Binder variants against bacterial GlcNAc-PI de-N-acetylase

Target sequence: MPDDGGRPNKRALVISAHPDDSEFGAAGTIALWARQGWEVYYLICTDGSKGSDDPEMTPEKLAPLRREEQRAAVQVVGGKEVFFLEYVDGELEYTPEYARDVVRAIRTIRPYTVFSHDPNQIVRNMFVNHRDHRTAGTVALDAVYPLARNRPTFPELLNEGLEPHSTKEVYLWSASDTNFSVDITDVIDLKLEALSKHASQMAEMAARLDQIRAFWKNEDGRYMENFRRIVIPF

Starting minibinder, the first reference: SEERRAENIDKVLKFLVAVKNAKSPEEVRRLYNGLSDDVRAVLLEMMVKFSGSDSPIGEVLNVPFARVEKYLLG

Predicted starting complex, target first:
């Protein structure tokens, strides 16, 4: 495992099913981490191409638009770099090929922390968690443990020079069972600005982000992001 | 009109914030009963549009939407 001479490893990898997912769940936390010297990388697993009901929009037009929106949002929060896989929105499947792509990203970035979706979040009240969210979260967890750690797993990656890697923490946003809260009050405006970059997804809500911020506000007047945090002792 | 729609959306969002913060089902009912029919129609439209699995806005509004459904529509 690479070591920077005793310095803490401050690399994080966000593994997101669609463009914009992490802006809703974690943009404030990512902004705070970037201010603390973390290099936060993003892996966007699908093209988001089916995220419009506008009859004038096509998947071929939407996919590149959403990539640019994601890049802009990452710049707002001070993220380091965005990588895009080419899987199609709504069609993400747990396959060895997809798992290998995620393991490749983990072994390339060598993150201390992975952020992703909670695959155990299936329904919450009227909300049905998207199938791609559950698939990406499941693959992300498996890639963290054991897949990226096991030398025999995906041996072609060793031929690419990609050595095993042990991620130490996972943060799951939009989780069914949260155990960790981040006060994002000092950066709530950065979160809202990052959300605003996803213009194709905002509809009438783009003009109303000041009103929508209230939904992240707790009873003490603080803005919070909540996670399921997993610390891996090995 | 577009102005009237915008005003009705603003009123729906104010209502949803109040519902999120409401302390009882009776308060939610009172808030709802204070809405005009036009505002209620926009609320229902937004619940349909944003409660789908594809919309992160629906996740943000999930709690007040569920309270409306449970206390007023169920």
């Amino acid at each position: 495992m690479p070591d920077d001479g005793g310095r803490p490893n401050k690399r994080a990898l966000v593994i997101s099913a669609h463009p914009d997912d992490s802006e809703f769940g974690a943009a404030g936390t990512i902004a705070l981490w970037a201010r603390q010297g973390w290099e936060v990388y993003y892996l966007i697993c699908t093209d988001g191409s089916k995220g419009s009901d506008d009859p004038e929009m096509t998947p071929e037009k939407l996919a590149p638009l959403r990539r640019e929106e994601q890049r802009a949002a990452v710049q707002v929060v001070g993220g380091k770099e965005v990588f895009f896989l080419e899987y199609v929105d709504g069609e993400l499947e747990y396959t060895p090929e997809y798992a290998r792509d995620v393991v490749r990203a983990i072994r390339t970035i060598r993150p201390y922390t992975v952020f992703s979706h909670d695959p155990n979040q299936i329904v919450r009240n009227m909300f049905v968690n998207h199938r791609d969210h559950r698939t990406a979260g499941t693959v992300a967890l498996d890639a963290v443990y054991p897949l990226a750690r096991n030398r025999p797993t995906f041996p072609e990656l060793l031929n690419e020079g990609l050595e095993p890697h042990s991620t130490k923490e996972v943060y799951l946003w939009s989780a069914s069972d949260t155990n960790f809260s981040v006060d994002i009050t000092d950066v709530i405006d950065l979160k809202l600005e990052a959300l605003s970059k996803h213009a194709s997804q905002m509809a009438e809500m783009a003009a109303r982000l000041d009103q929508i911020r209230a939904f992240w506000k707790n009873e003490d007047g603080r803005y919070m992001e909540n996670f399921r945090r997993i610390v891996i002792p090995f | 009109s577009e102005e009237r729609r915008a005003e009705n959306i603003d009123k729906v969002l104010k209502f949803l914030v109040a519902v999120k913060n409401a302390k009882s089902p009776e308060e939610v009912r009172r808030l709802y009963n204070g809405l005009s029919d036009d505002v209620r129609a926009v609320l229902l439209e937004m619940m349909v549009k944003f409660s789908g699995s594809d919309s992160p806005i629906g996740e943000v509004l999930n709690v007040p939407f569920a309270r409306v459904e449970k206390y007023l529509l169920g």

All structures and binding outcomes here are computed predictions, with no measurements behind them.

1. The binder's Ile9, in helix 1, rests against target Glu204 and Arg208. Does the p.Ile9Glu variant hold the target as well as before? Prediction: No, it holds on less well. Glu9 forms a salt bridge with Arg208, but binder Arg5 loses its bridge to Glu204. The new charge pair probably cannot repay that loss and the missing nonpolar packing.

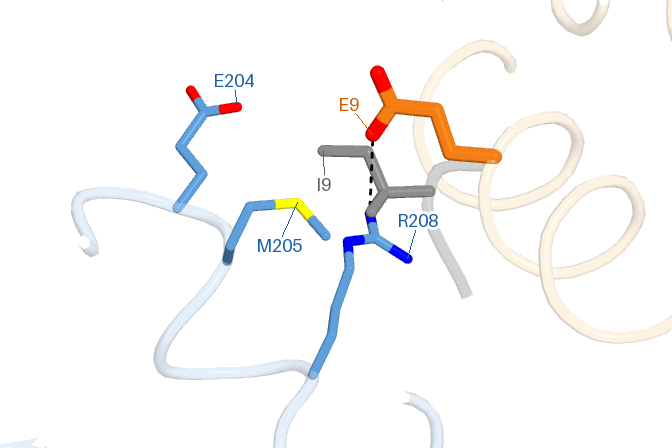
The p.Ile9Glu site, old side chain gray and new orange, with target Glu204, Met205 and Arg208 in blue. Here and below, any dashes link polar atoms that lie close in one sampled model; the description keeps to bonds found in a majority of the models.

2. Binder Leu13 meets target Met205, Arg208 and Gln211, loop residue Asp54 hydrogen-bonds to target His130, and Pro56 touches target Asp20 and Phe24. Does p.Leu13Glu + p.Asp54Ala + p.Pro56Asp outperform the reference? Prediction: No, it underperforms badly. The binder cannot be placed reliably. Burying new acidic groups may be costly, but no edit can be blamed individually.

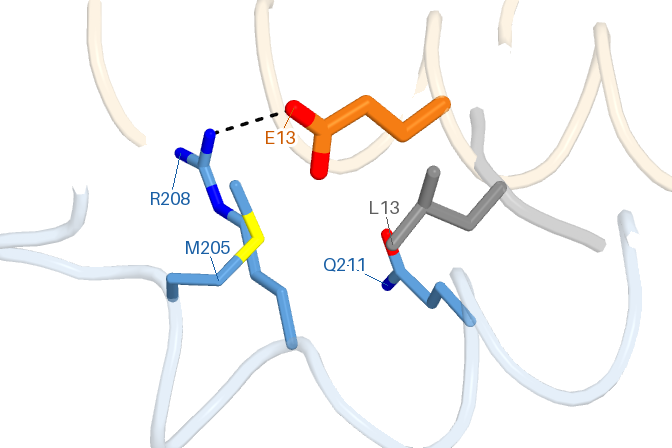
The p.Leu13Glu site with target Met205, Arg208 and Gln211.

3. Pro56, in binder helix 4, lies against target Asp20 and Phe24. Would p.Pro56Asn make the binder better? Prediction: Probably, yes. Asn56 keeps the Phe24 contact and hydrogen-bonds to target Asp20 and Asp21. Its amide offers donors that proline lacks, which likely suits this acidic pair. The variant becomes the reference.

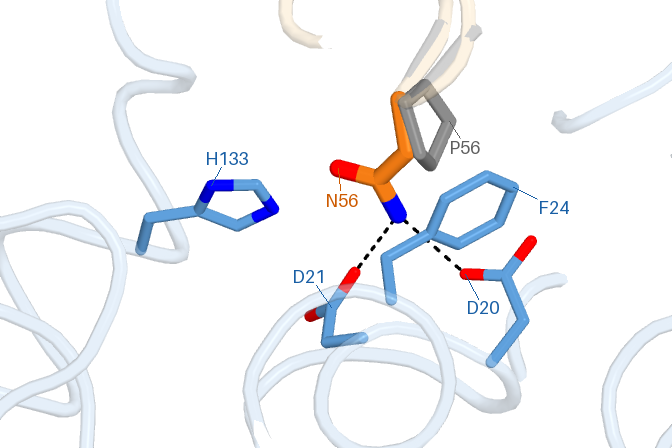
The p.Pro56Asn site with target Asp20, Asp21, Phe24 and His133.

4. In this reference, binder Asp54 has no stable partner on the target. How does p.Asp54Gln rate? Prediction: Neutral, most likely. Gln54 only grazes target Lys50 and His130, apparently too lightly to matter.

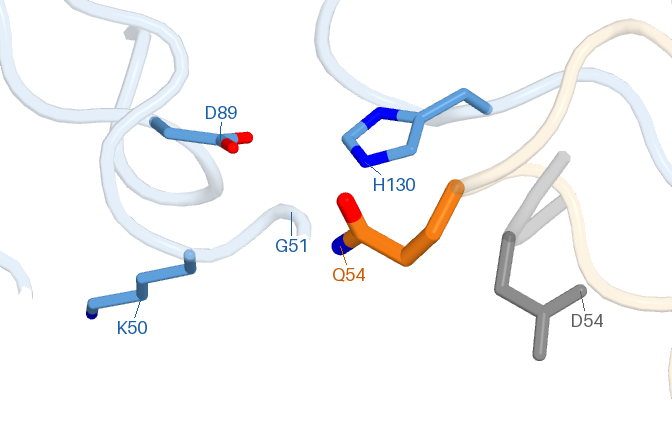
The p.Asp54Gln site with target Lys50, Gly51, Asp89 and His130.

5. Ser51, in binder helix 3, just reaches target Met126. Is p.Ser51Val better, worse or a tie? Prediction: A tie. Valine sits more fully against the methionine, a reasonable nonpolar match that brings no evident gain here.

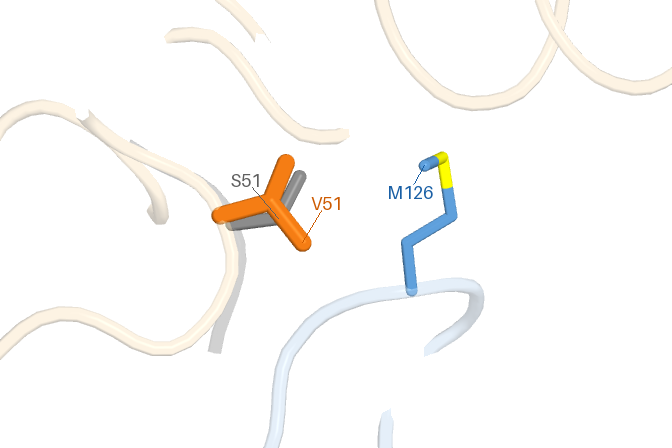
The p.Ser51Val site with target Met126.

6. Binder Gly52 shares a backbone hydrogen bond with target Met126. Is p.Gly52Phe harmful or helpful to the complex? Prediction: Neither; roughly neutral. The bond disappears and Phe52 merely brushes Met126, suggesting that the interface depends little on this position.

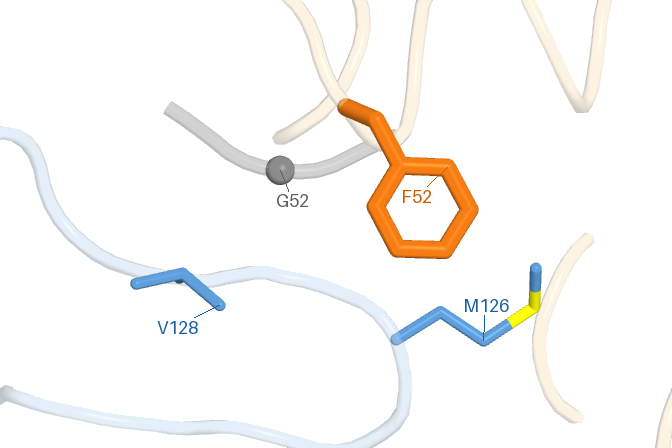
The p.Gly52Phe site with target Met126 and Val128.

7. Binder Val17 touches target Ala214 and Phe215, Gly52 bonds to target Met126, and Asn56 to target Asp20 and Asp21. Does p.Val17Phe + p.Gly52Val + p.Asn56Tyr hold on as well as the reference? Prediction: No, far less well. Phe17 keeps its partners, Val52 loses contact, and Tyr56 lies against target Phe24, Leu195 and Met202. Losing the aspartate hydrogen bonds plausibly contributes, though the edits are not separated.

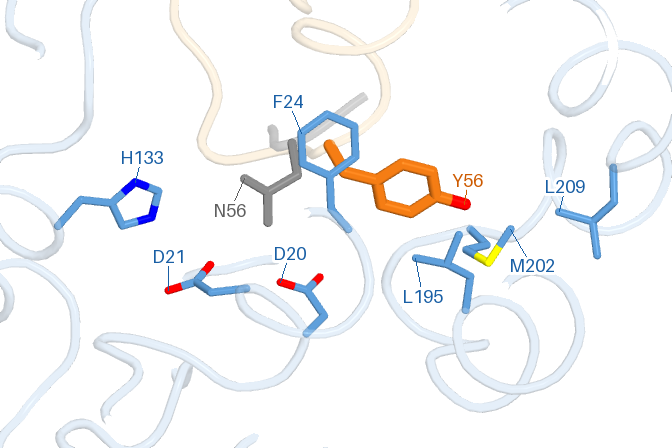
The p.Asn56Tyr site with target Asp20, Asp21, Phe24, Leu195 and Met202.

8. The backbone of binder Ala6, in helix 1, hydrogen-bonds to target Arg208. Does p.Ala6Leu outperform the reference? Prediction: No, they perform alike. Leu6 leans on Arg208, while binder Ile9 leaves that residue and binder Leu13 leaves target Met205. Gains and losses may cancel.

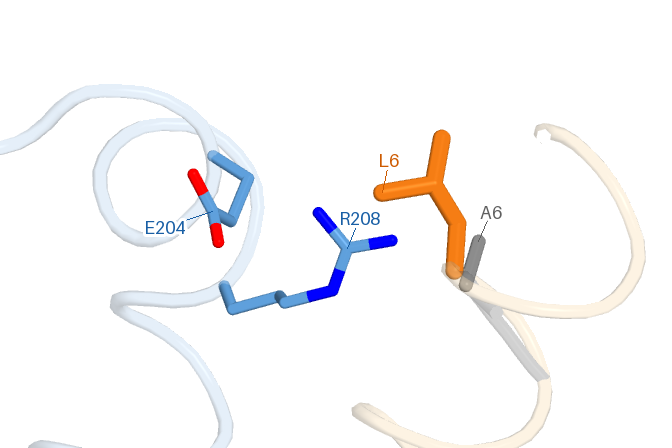
The p.Ala6Leu site with target Glu204 and Arg208.

9. Ala66, in binder helix 4, sits against target Asn125. Would p.Ala66Ile improve the binder? Prediction: Probably not; it looks worse. Ile66 touches the same residue, so the contacts do not explain the decline. A bulky, branched group may fit poorly beside this polar loop residue.

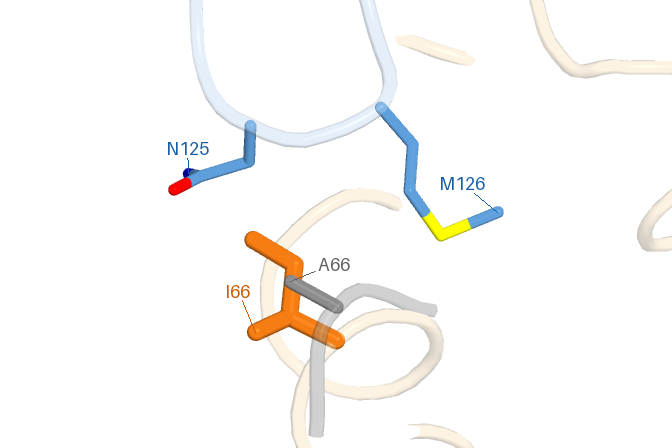
The p.Ala66Ile site with target Asn125 and Met126.

10. Binder Ser51 grazes target Met126, Gly52 bonds to that residue's backbone, and Asn62 skims the target loop from Arg124 to Phe127. How does p.Ser51Val + p.Gly52Arg + p.Asn62Gly rate? Prediction: Neutral, most likely. Val51 meets Phe127, Arg52 finds no lasting partner, and Gly62 makes only faint contact. Binder Met46 and Phe50 gain packing against target Met205, perhaps offsetting losses such as the bond from binder Glu59 to target Ser174.

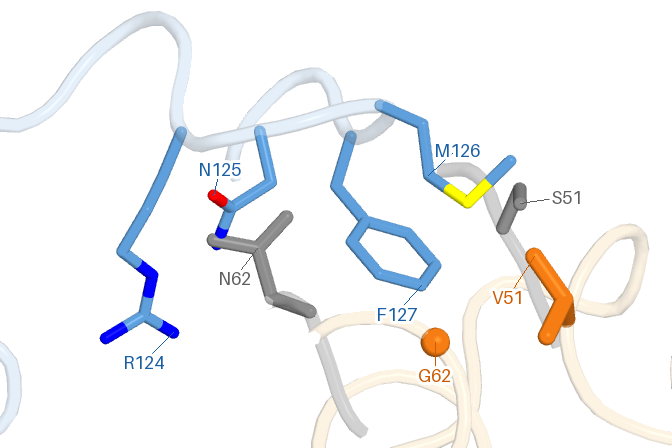
The p.Asn62Gly and p.Ser51Val sites with target Arg124 through Phe127.

11. In binder helix 4, Ile57 contacts target Phe24 and Met205, Glu59 engages target Arg124, Phe127 and Ser174, and Leu61 meets target Phe215. Is p.Ile57Lys + p.Glu59Asp + p.Leu61Val better, worse or a tie? Prediction: Far worse. The binder sits differently, and none of the new residues keeps a steady contact. Placing a charge at a nonpolar patch while shortening its neighbors probably undoes the fit, though each edit's share is unknown.

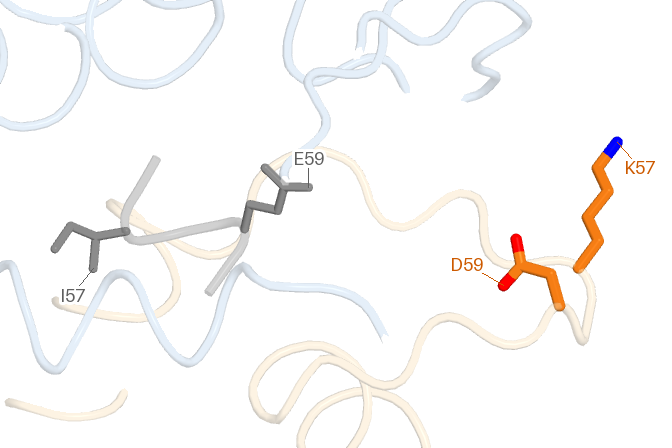
The p.Glu59Asp and p.Ile57Lys sites, with the old binder superimposed on the new pose.

12. Binder Asn56 hydrogen-bonds to target Asp20 and Asp21 and touches target Phe24. Is p.Asn56Met harmful or helpful? Prediction: Harmful. Met56 nestles against target Phe24 and Leu195 but cannot donate those bonds. As with tyrosine, extra nonpolar contact seems a poor substitute for satisfying the aspartates.

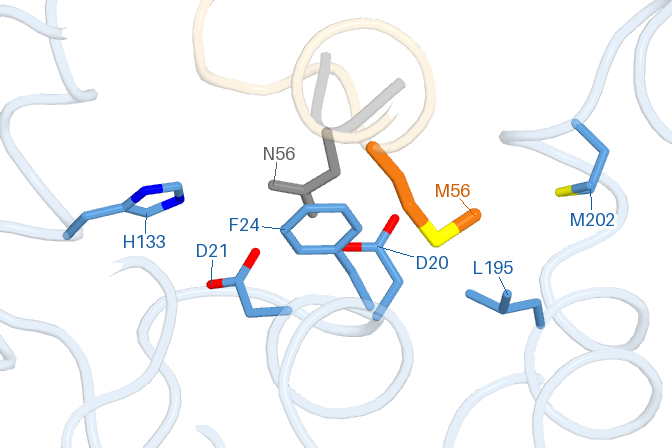
The p.Asn56Met site with target Asp20, Asp21, Phe24 and Leu195.

13. Binder Asp54 and Val63 lack stable target contacts, while Pro64 rests on target Phe215. Does p.Asp54Gln + p.Val63Asp + p.Pro64Glu hold on as well as the reference? Prediction: Yes, and even better. Gln54 stays unengaged and Glu64 retains Phe215. Asp63 hydrogen-bonds to target Asn125 and takes over the salt bridge to target Arg124 from binder Glu59. These polar contacts may help, as may removing a proline from helix 4, but neither edit is tested alone. All three edits enter the reference.

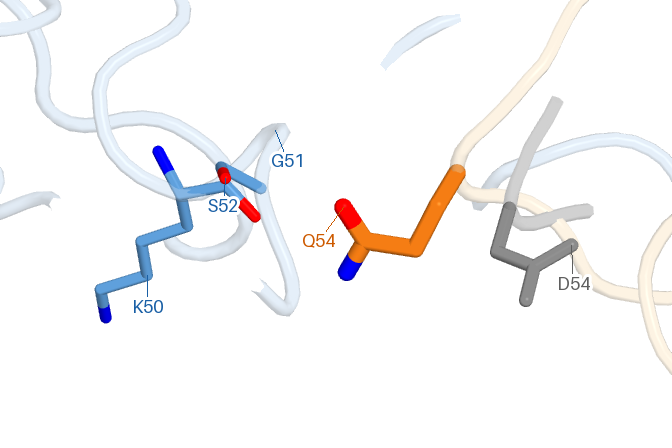
The p.Asp54Gln site with target Lys50, Gly51 and Ser52.

14. Binder Ala6 bonds through its backbone to target Arg208, Phe50 brushes target Met205, and Ser53 lies against target His130. Does p.Ala6Trp + p.Phe50Ile + p.Ser53Tyr outperform the reference? Prediction: No, it underperforms. Trp6 keeps the bond and adds packing against Arg208, but Ile50 loses touch and Tyr53 trades His130 for a glancing contact with target Asp53. A looser fit along helix 3 is one possible cause.

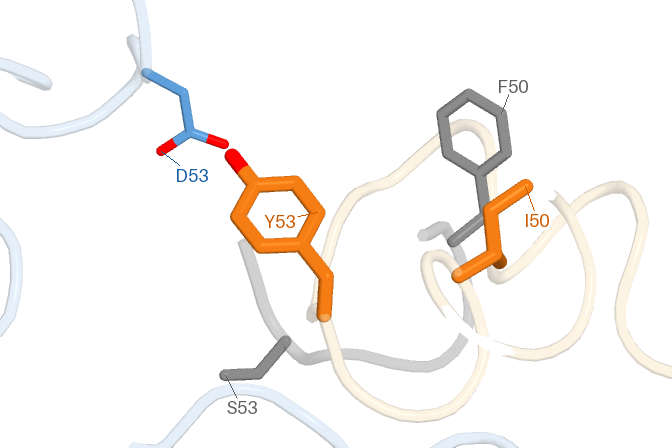
The p.Ser53Tyr and p.Phe50Ile sites with target Asp53, the old binder superimposed on the new pose.

15. Binder Asn62 now hydrogen-bonds to the target backbone at Arg124, Met126 and Phe127. Would p.Asn62Asp make the binder better? Prediction: Probably not; it looks unchanged. Asp62 swaps the Arg124 backbone bond for a salt bridge and adds a bond to target Asn125. The cost of stripping water from a charge may absorb the gain.

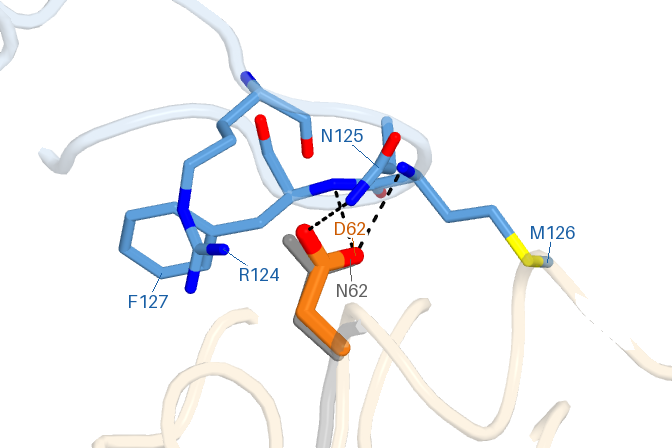
The p.Asn62Asp site with target Arg124 through Phe127.

16. Binder Ser51 still makes only light contact with target Met126. How does p.Ser51Val rate on the present reference? Prediction: Beneficial, most likely. Val51 fits against target Met126 and Phe127. Binder Phe50 settles onto target Met205, while binder Gln54 meets Phe127 and bonds to the backbone of target Val128. Since the same edit ties in trial 5, its benefit seems to depend on the trial 13 edits, perhaps through Gln54. It is kept.

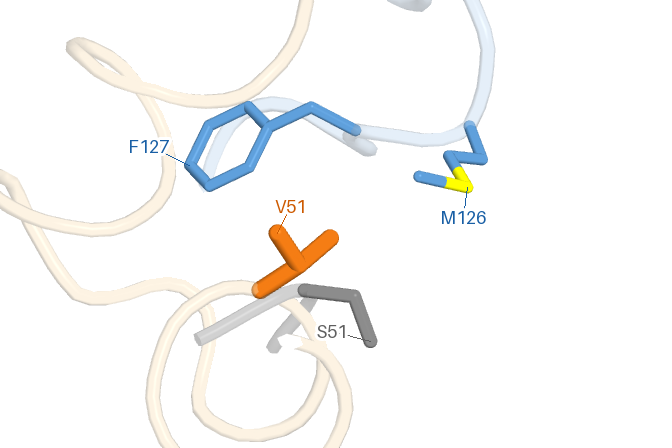
The p.Ser51Val site with target Met126 and Phe127.

The best design overall carries p.Ser51Val + p.Asp54Gln + p.Pro56Asn + p.Val63Asp + p.Pro64Glu. Its interface is confidently modelled, and it is predicted to be far better than the start.

Final sequence: SEERRAENIDKVLKFLVAVKNAKSPEEVRRLYNGLSDDVRAVLLEMMVKFVGSQSNIGEVLNDEFARVEKYLLG

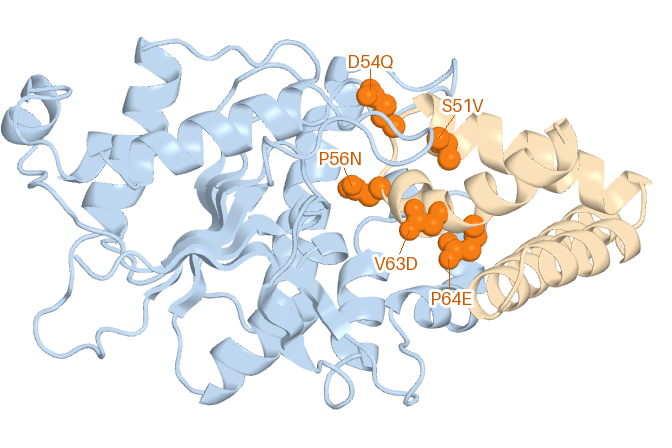
The whole final complex, target pale blue and binder pale orange, with side chains that differ from the start as orange spheres.

What does this target want from a binder? The predictions favor a nonpolar core supplied by helices 1 and 4: binder Leu13, Leu16, Val17, Ile57, Val60 and Leu61 together cover target Phe24, Met205, Phe215 and Trp216. Alongside it, binder Ile9 provides packing while binder Arg5 and Asp10 pair with target Glu204 and Arg208.

They also favor a compact hydrogen-bond donor at binder position 56, facing target Asp20 and Asp21. The target loop from Arg124 to Val128 appears best served by a combination on the binder: nonpolar Val51, polar Gln54, asparagine or aspartate at 62, acidic Asp63 and small Ala66.

The predictions disfavor glutamate at binder position 9, methionine at 56 and isoleucine at 66. On the less direct evidence of combined edits, they also argue against charges at 13, 56 and 57, tyrosine at 53 or 56, and shorter side chains at 59 and 61.